# Shaping a nanobody against a bacterial imine deaminase

The target is a bacterial reactive intermediate/imine deaminase: MKRSVVHTDKVPPARVPLSQAIKAGDWVFASGQLGMDPRTGRLAEGGIKPETRQVCENLRAVLEAGGASLSKVVKVTIYMVDLGELMAMNEIFSSYFPKDPPARTTFQAAGLVAGARVEIEAIATVR

The starting binder is a nanobody (VHH): EVQLLESGGGEVQPGGSLRLSCAASGFTFSAASMHWYRQAPGKQREWVSTITKRGNIYYASSVKGRFTISRDNAKNTLYLQMSSLRAEDTAVYYCAKLVVGADGRTLYFYWGQGTLVTVKP

Structure prediction before any mutation:
Amino acid sequence: MKRSVVHTDKVPPARVPLSQAIKAGDWVFASGQLGMDPRTGRLAEGGIKPETRQVCENLRAVLEAGGASLSKVVKVTIYMVDLGELMAMNEIFSSYFPKDPPARTTFQAAGLVAGARVEIEAIATVR
Amino acid sequence: EVQLLESGGGEVQPGGSLRLSCAASGFTFSAASMHWYRQAPGKQREWVSTITKRGNIYYASSVKGRFTISRDNAKNTLYLQMSSLRAEDTAVYYCAKLVVGADGRTLYFYWGQGTLVTVKP
Repeated sequence: MKRSVVHTDKVPPARVPLSQAIKAGDWVFASGQLGMDPRTGRLAEGGIKPETRQVCENLRAVLEAGGASLSKVVKVTIYMVDLGELMAMNEIFSSYFPKDPPARTTFQAAGLVAGARVEIEAIATVR
Repeated sequence: EVQLLESGGGEVQPGGSLRLSCAASGFTFSAASMHWYRQAPGKQREWVSTITKRGNIYYASSVKGRFTISRDNAKNTLYLQMSSLRAEDTAVYYCAKLVVGADGRTLYFYWGQGTLVTVKP
């Protein structure tokens, strides 16, 4: 099984040693995305809902660059610094995964890069 | 012992207003994120609003613009001001405290007994 790097200019560039995603066989393994607006290079303002929206848009861009899509995501892992914001995050998440949502783990983290409220990584199929 | 006691429910006409209160005890109220949920007959309990320990405020899209959550840390009381009430707002309303377990993923909910809001058709 060969692996290849997935890259798109539609999300902010990585400043640490990671690929935006790795494609291996029929699978795309996307690195966690923060709610960083690619136009400004800063976190989306307005709290958990705008950040979640931007996370999902960034994941979409990366997954599409790898030949997948949000509808082909089989697993997500969601990291939040405050699970008190869980239901607000869920409302946005469900708009991006409305039918047969992926397998999911949600976890409270001590902190995230750049002071983000939420980070989501995803595994998707290209089929 | 965590205790949450809701009050302020009752019957209203469509378009009416009610103010719900939740008296809290048994924990440091000012350090807790607090939530409102509701449960209509025959439906699952659904999230309505959150005010976090840091003061961030969020609403379910179905109530945004009509409901206002607030807290008074000096009185250990959570509030929900409801306006422009509709028939679909009929439900038992619950005050809730969410605690995250030591594993960082297990959720524990402390619920009050609930207060009934009925919006006449």

The site centres on the target's loop and helix from V81 to E91, flanked by I48, K49, R117 and the strand from T105 to Q108. Numbering is sequential along each chain, with no antibody scheme applied.

Every structure and outcome here is computed, and none is measured. Each variant is compared with the template, the best design so far.

## CDR2 and the target's helices

Q: Binder T50 only grazes target G84. Is predicted binding lower or higher after T to D at position 50?

A: Far lower, and the model finds no reliable pose. A charge may be hard to accommodate in this template's surroundings.

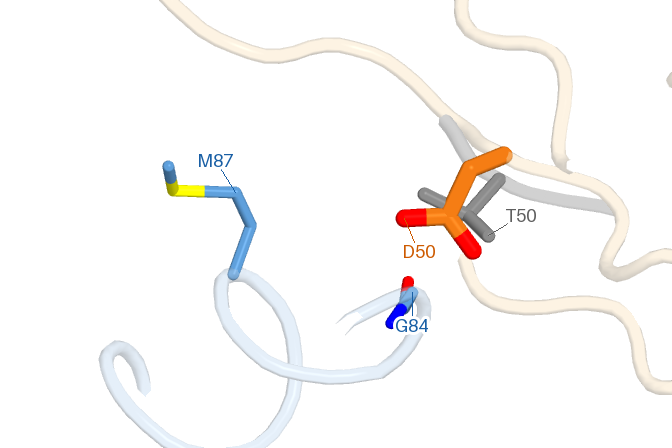
T to D at position 50 near target G84 and M87, with the old side chain gray, the new one orange and target residues blue. In every panel, a dashed line is a polar contact in that particular model; some don't hold up in repeat predictions, and the text doesn't count them.

Q: The backbone of binder Y59 hydrogen-bonds to target K49. How would you describe the predicted impact of Y to E at position 59?

A: Negligible, most likely. E59 keeps the backbone bond, which probably explains the tolerance. The template retains tyrosine.

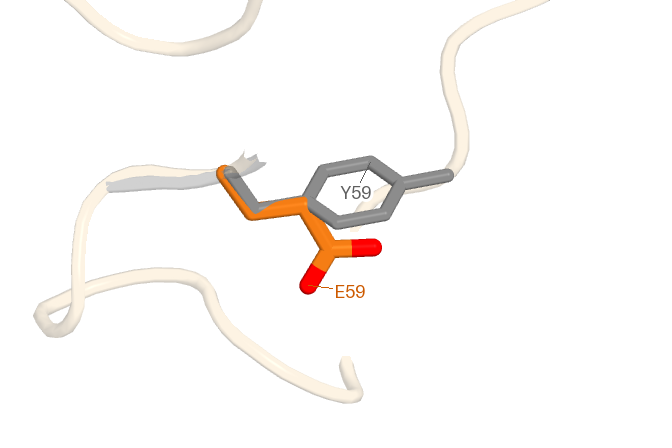
Y to E at position 59, with no target residue near enough to draw.

Q: Binder Y58 rests against target I48, E85 and A88, hydrogen-bonding to E85 and the I48 backbone. Is Y to K at position 58 expected to increase affinity?

A: No; a large decrease is expected, with no dependable pose. Flexible, charged lysine may be unable to reproduce those contacts.

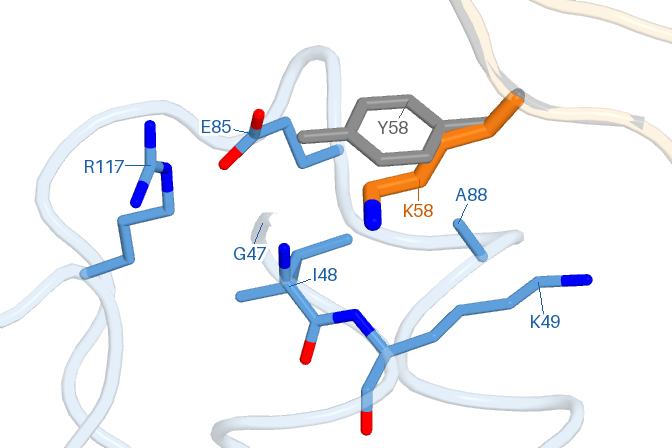
Y to K at position 58, overlaid on the earlier pose near target I48, E85 and A88.

## CDR3, the strand and the neighbouring loop

Q: Binder V100 sits against target L83 and Q108. In the model, does V to Y at position 100 tighten or loosen the complex?

A: It loosens it greatly, leaving the placement uncertain. The ring is probably too large for the space valine fills.

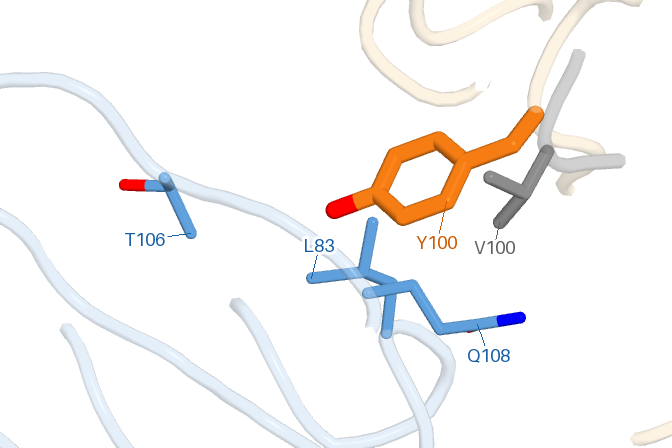
V to Y at position 100, overlaid on the earlier pose near target L83, T106 and Q108.

Q: Binder R105 leans on target F107. Is predicted binding lower or higher after R to L at position 105?

A: Lower. L105 still meets F107, but the backbone hydrogen bond between binder G104 and target Q108 disappears, suggesting that arginine helps position CDR3.

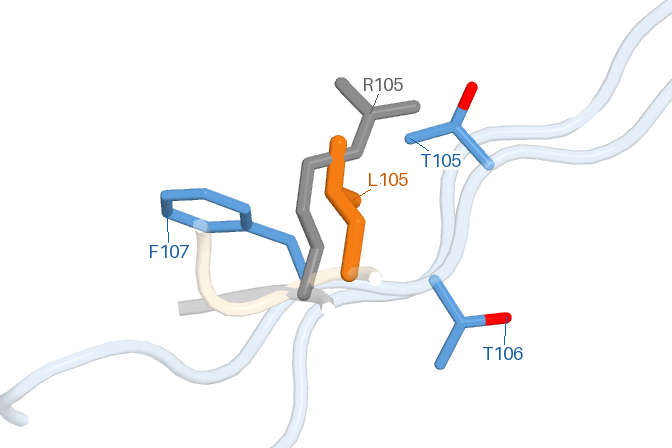
R to L at position 105 beside target T105, T106 and F107.

Q: In CDR2, binder T52 contacts E85 in the target's loop. How would you describe the predicted impact of T to R at position 52?

A: Strongly negative, most likely. No convincing pose emerges. Arginine's bulk may outweigh any attraction to this acidic loop.

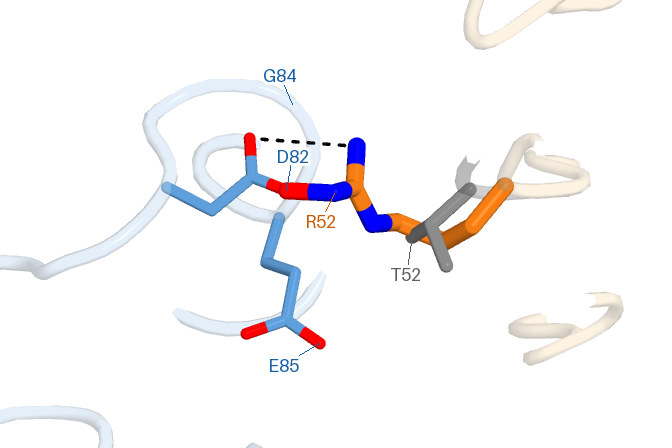
T to R at position 52 near target D82, G84 and E85.

Q: Binder R105 lies against target F107. Is R to V at position 105 expected to increase affinity?

A: No; a decrease is expected. V105 only brushes target T106 and F107. Like leucine, it seems a poor substitute for a long cationic side chain beside an aromatic ring.

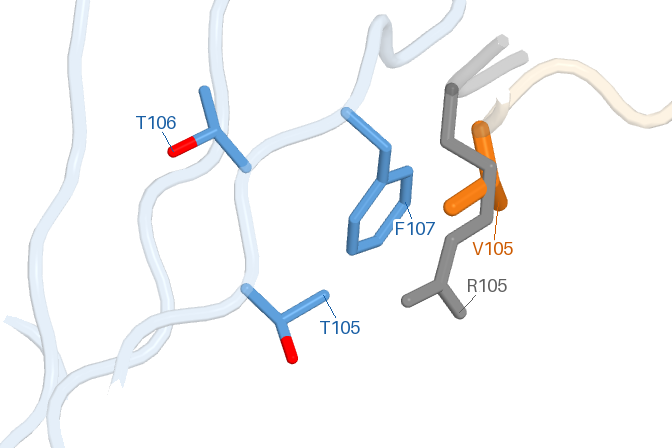
R to V at position 105 beside target T105, T106 and F107.

Q: Binder G104 and target Q108 share a hydrogen bond between their backbones. In the model, does G to Q at position 104 tighten or loosen the complex?

A: It tightens it, and Q104 joins the template. It keeps the backbone bond, adds another hydrogen bond to Q108 and packs against target F107 and Q108. These additions probably secure CDR3 to the strand.

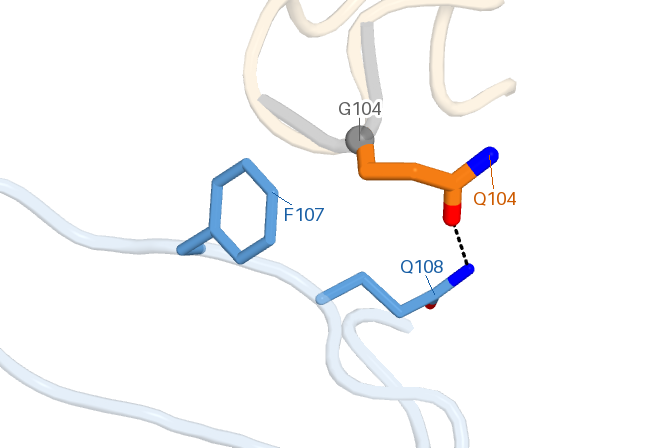
G to Q at position 104 beside target F107 and Q108.

## CDR1 and target G84

Q: Binder S33 lightly contacts target D82 and G84. Is predicted binding lower or higher after S to I at position 33?

A: Lower. I33 does pack against G84, but a branched hydrophobic group may be a poor neighbour for acidic D82.

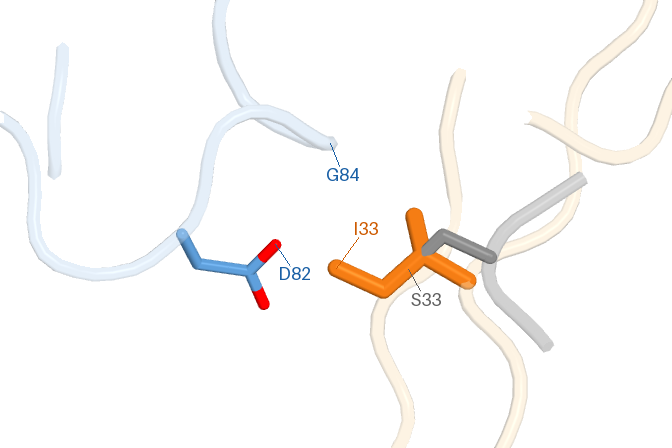
S to I at position 33 near target D82 and G84.

Q: Binder H35 rests on target G84. How would you describe the predicted impact of H to N at position 35?

A: Negligible, most likely. N35 has no lasting target contact, while binder L107 gains one with target L86, perhaps compensating. The template keeps histidine.

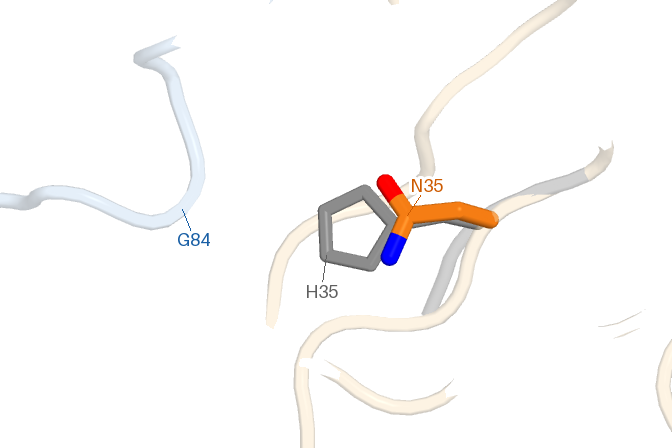
H to N at position 35 near target G84.

## Along the target from L83 to A88

Q: Binder V100 contacts target L83 and Q108. With binder Q104 in place, is V to Y at position 100 expected to increase affinity?

A: No; a large decrease is expected. The pose is again unreliable, so the added strand contacts apparently cannot offset the ring's bulk.

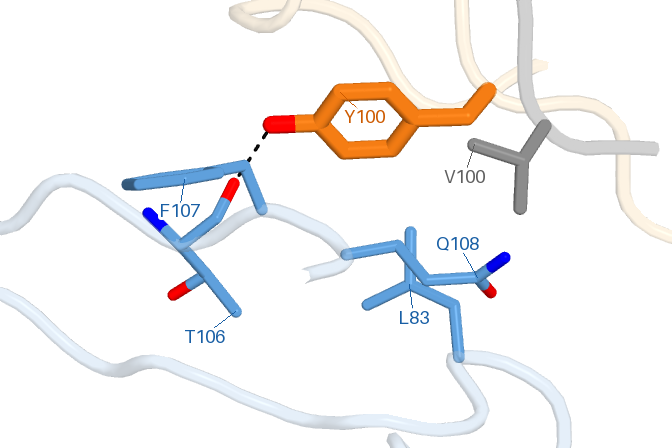
V to Y at position 100 near target L83, T106, F107 and Q108.

Q: Binder T50 just reaches target G84. In the model, does T to H at position 50 tighten or loosen the complex?

A: It loosens it sharply, with no trustworthy pose. Histidine's ring may crowd the target's loop.

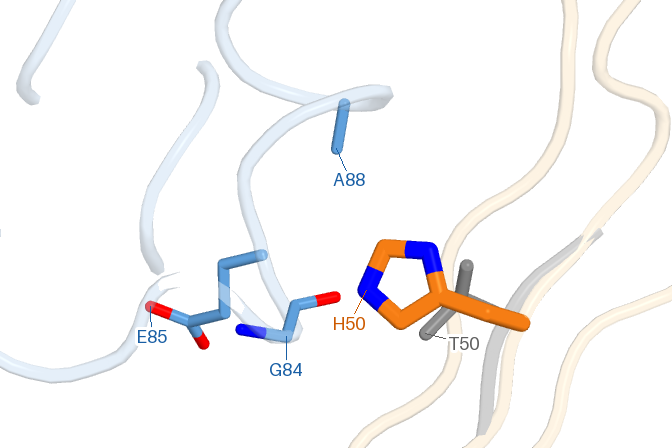
T to H at position 50, overlaid on the earlier pose near target G84, E85 and A88.

Q: Binder Y58 packs against target I48, E85 and A88 and hydrogen-bonds to E85. Is predicted binding lower or higher after Y to N at position 58?

A: Higher, so N58 joins Q104 in the template. It keeps the E85 bond and the A88 contact. Together with the lysine result, this suggests that a neutral hydrogen-bond donor matters more than a ring, though the contacts do not explain the gain itself.

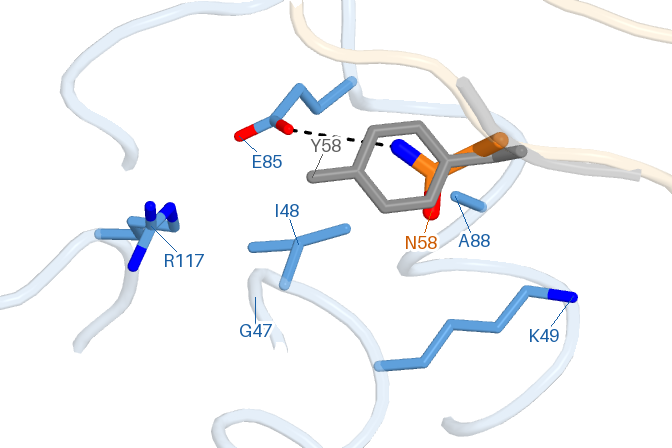
Y to N at position 58 near target I48, E85 and A88.

Q: Binder L107 sits against target L83. How would you describe the predicted impact of L to V at position 107?

A: Negligible, most likely. V107 only skims target L83 and L86, so close packing here seems dispensable. The template keeps leucine.

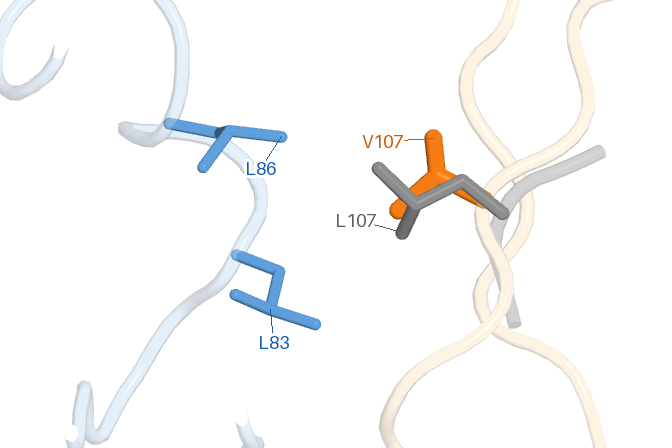
L to V at position 107 near target L83 and L86.

Q: Binder V100 still meets target L83 and Q108. With binder N58 and Q104 present, is V to Y at position 100 expected to increase affinity?

A: No; a large decrease is expected. Y100 packs against target L83 and L86, and CDR2 gains contacts with target V81 and D82. However, binder Q104 loses both hydrogen bonds to Q108, and binder H35 leaves target G84. The ring appears to fit only by shifting the binder.

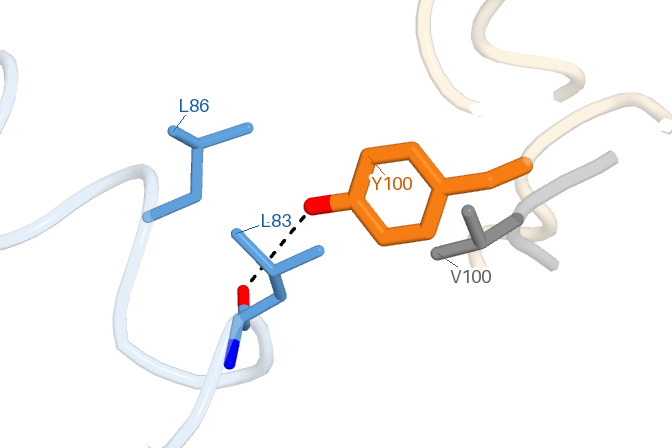
V to Y at position 100 near target L83 and L86, with the old binder overlaid on the new pose.

## CDR2 and the acidic loop

Q: Binder T50 grazes target G84. In the model, does T to D at position 50 tighten or loosen the complex when the template carries N58 and Q104?

A: It tightens it, and D50 is carried forward. D50 only brushes target G84 and E85, and binder H35 loses its G84 contact. Yet binder T52 and R54 now pack against target D82, with T52 also hydrogen-bonding to it. The benefit probably comes from repositioning CDR2. This mutation is very harmful in the starting design, and no variant shows whether N58, Q104 or both enable the reversal.

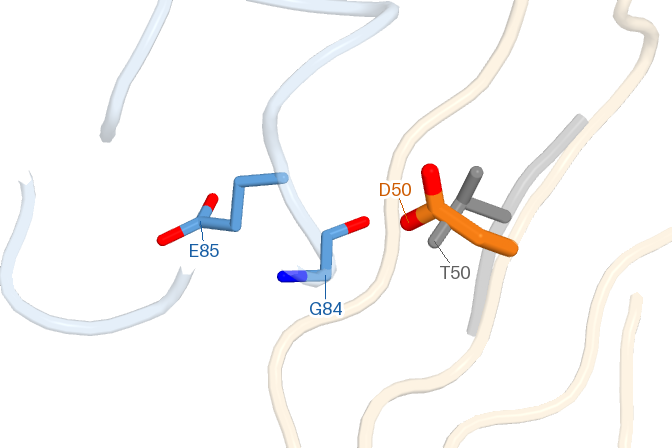
T to D at position 50 near target G84 and E85.

Q: Binder T52 now hydrogen-bonds to target D82 and packs against D82 and G84. Is T to R at position 52 expected to increase affinity?

A: No; a decrease is expected. R52 forms a salt bridge with D82 and contacts target G84 and E85, while binder H35 regains G84. But binder R54 and N56 lose their D82 contacts, and N56 stops packing against E85. Arginine seems to displace more than it contributes.

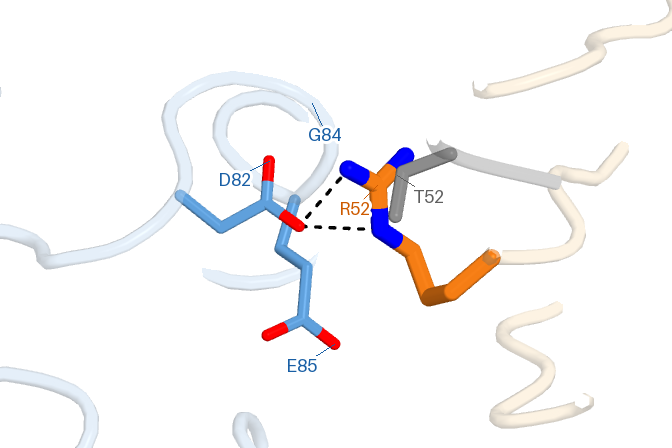
T to R at position 52 near target D82, G84 and E85.

## The whole interface

The best design combines G to Q at position 104, Y to N at position 58 and T to D at position 50, and is predicted to bind far better than the start.

Its sequence is: EVQLLESGGGEVQPGGSLRLSCAASGFTFSAASMHWYRQAPGKQREWVSDITKRGNINYASSVKGRFTISRDNAKNTLYLQMSSLRAEDTAVYYCAKLVVGADQRTLYFYWGQGTLVTVKP

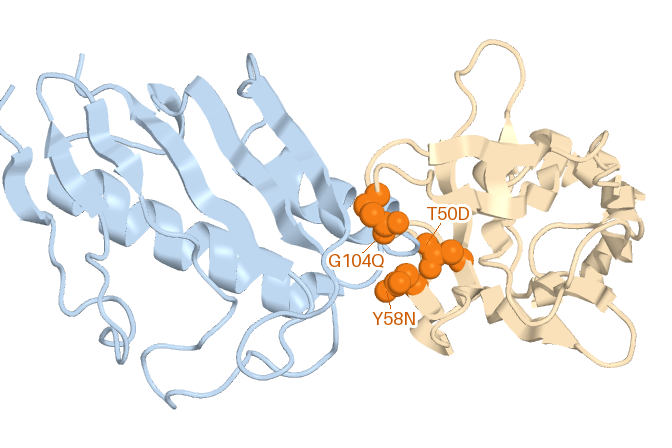
The final complex, with the target pale blue, the binder pale orange and the mutated side chains as orange spheres.

Along the target's strand, the predictions favor glutamine at binder position 104, bonded to Q108, and arginine at 105 against F107. Target L83 suits a compact hydrophobic residue at binder position 100, with leucine or valine at 107.

At the target's acidic D82 and E85, they favor small, neutral hydrogen-bonding partners: binder T52, N56 and N58. Aspartate at 50 helps only in the template carrying N58 and Q104. On the helices, binder W47 covers target M87 and A88, while binder S61 and the Y59 backbone bond to target E91 and K49, respectively.

The predictions argue against bulky replacements at binder positions 50, 52 and 100, lysine at 58, and branched hydrophobic residues at 33 or 105. Even beside the acidic loop, they favor a good fit over added positive charge.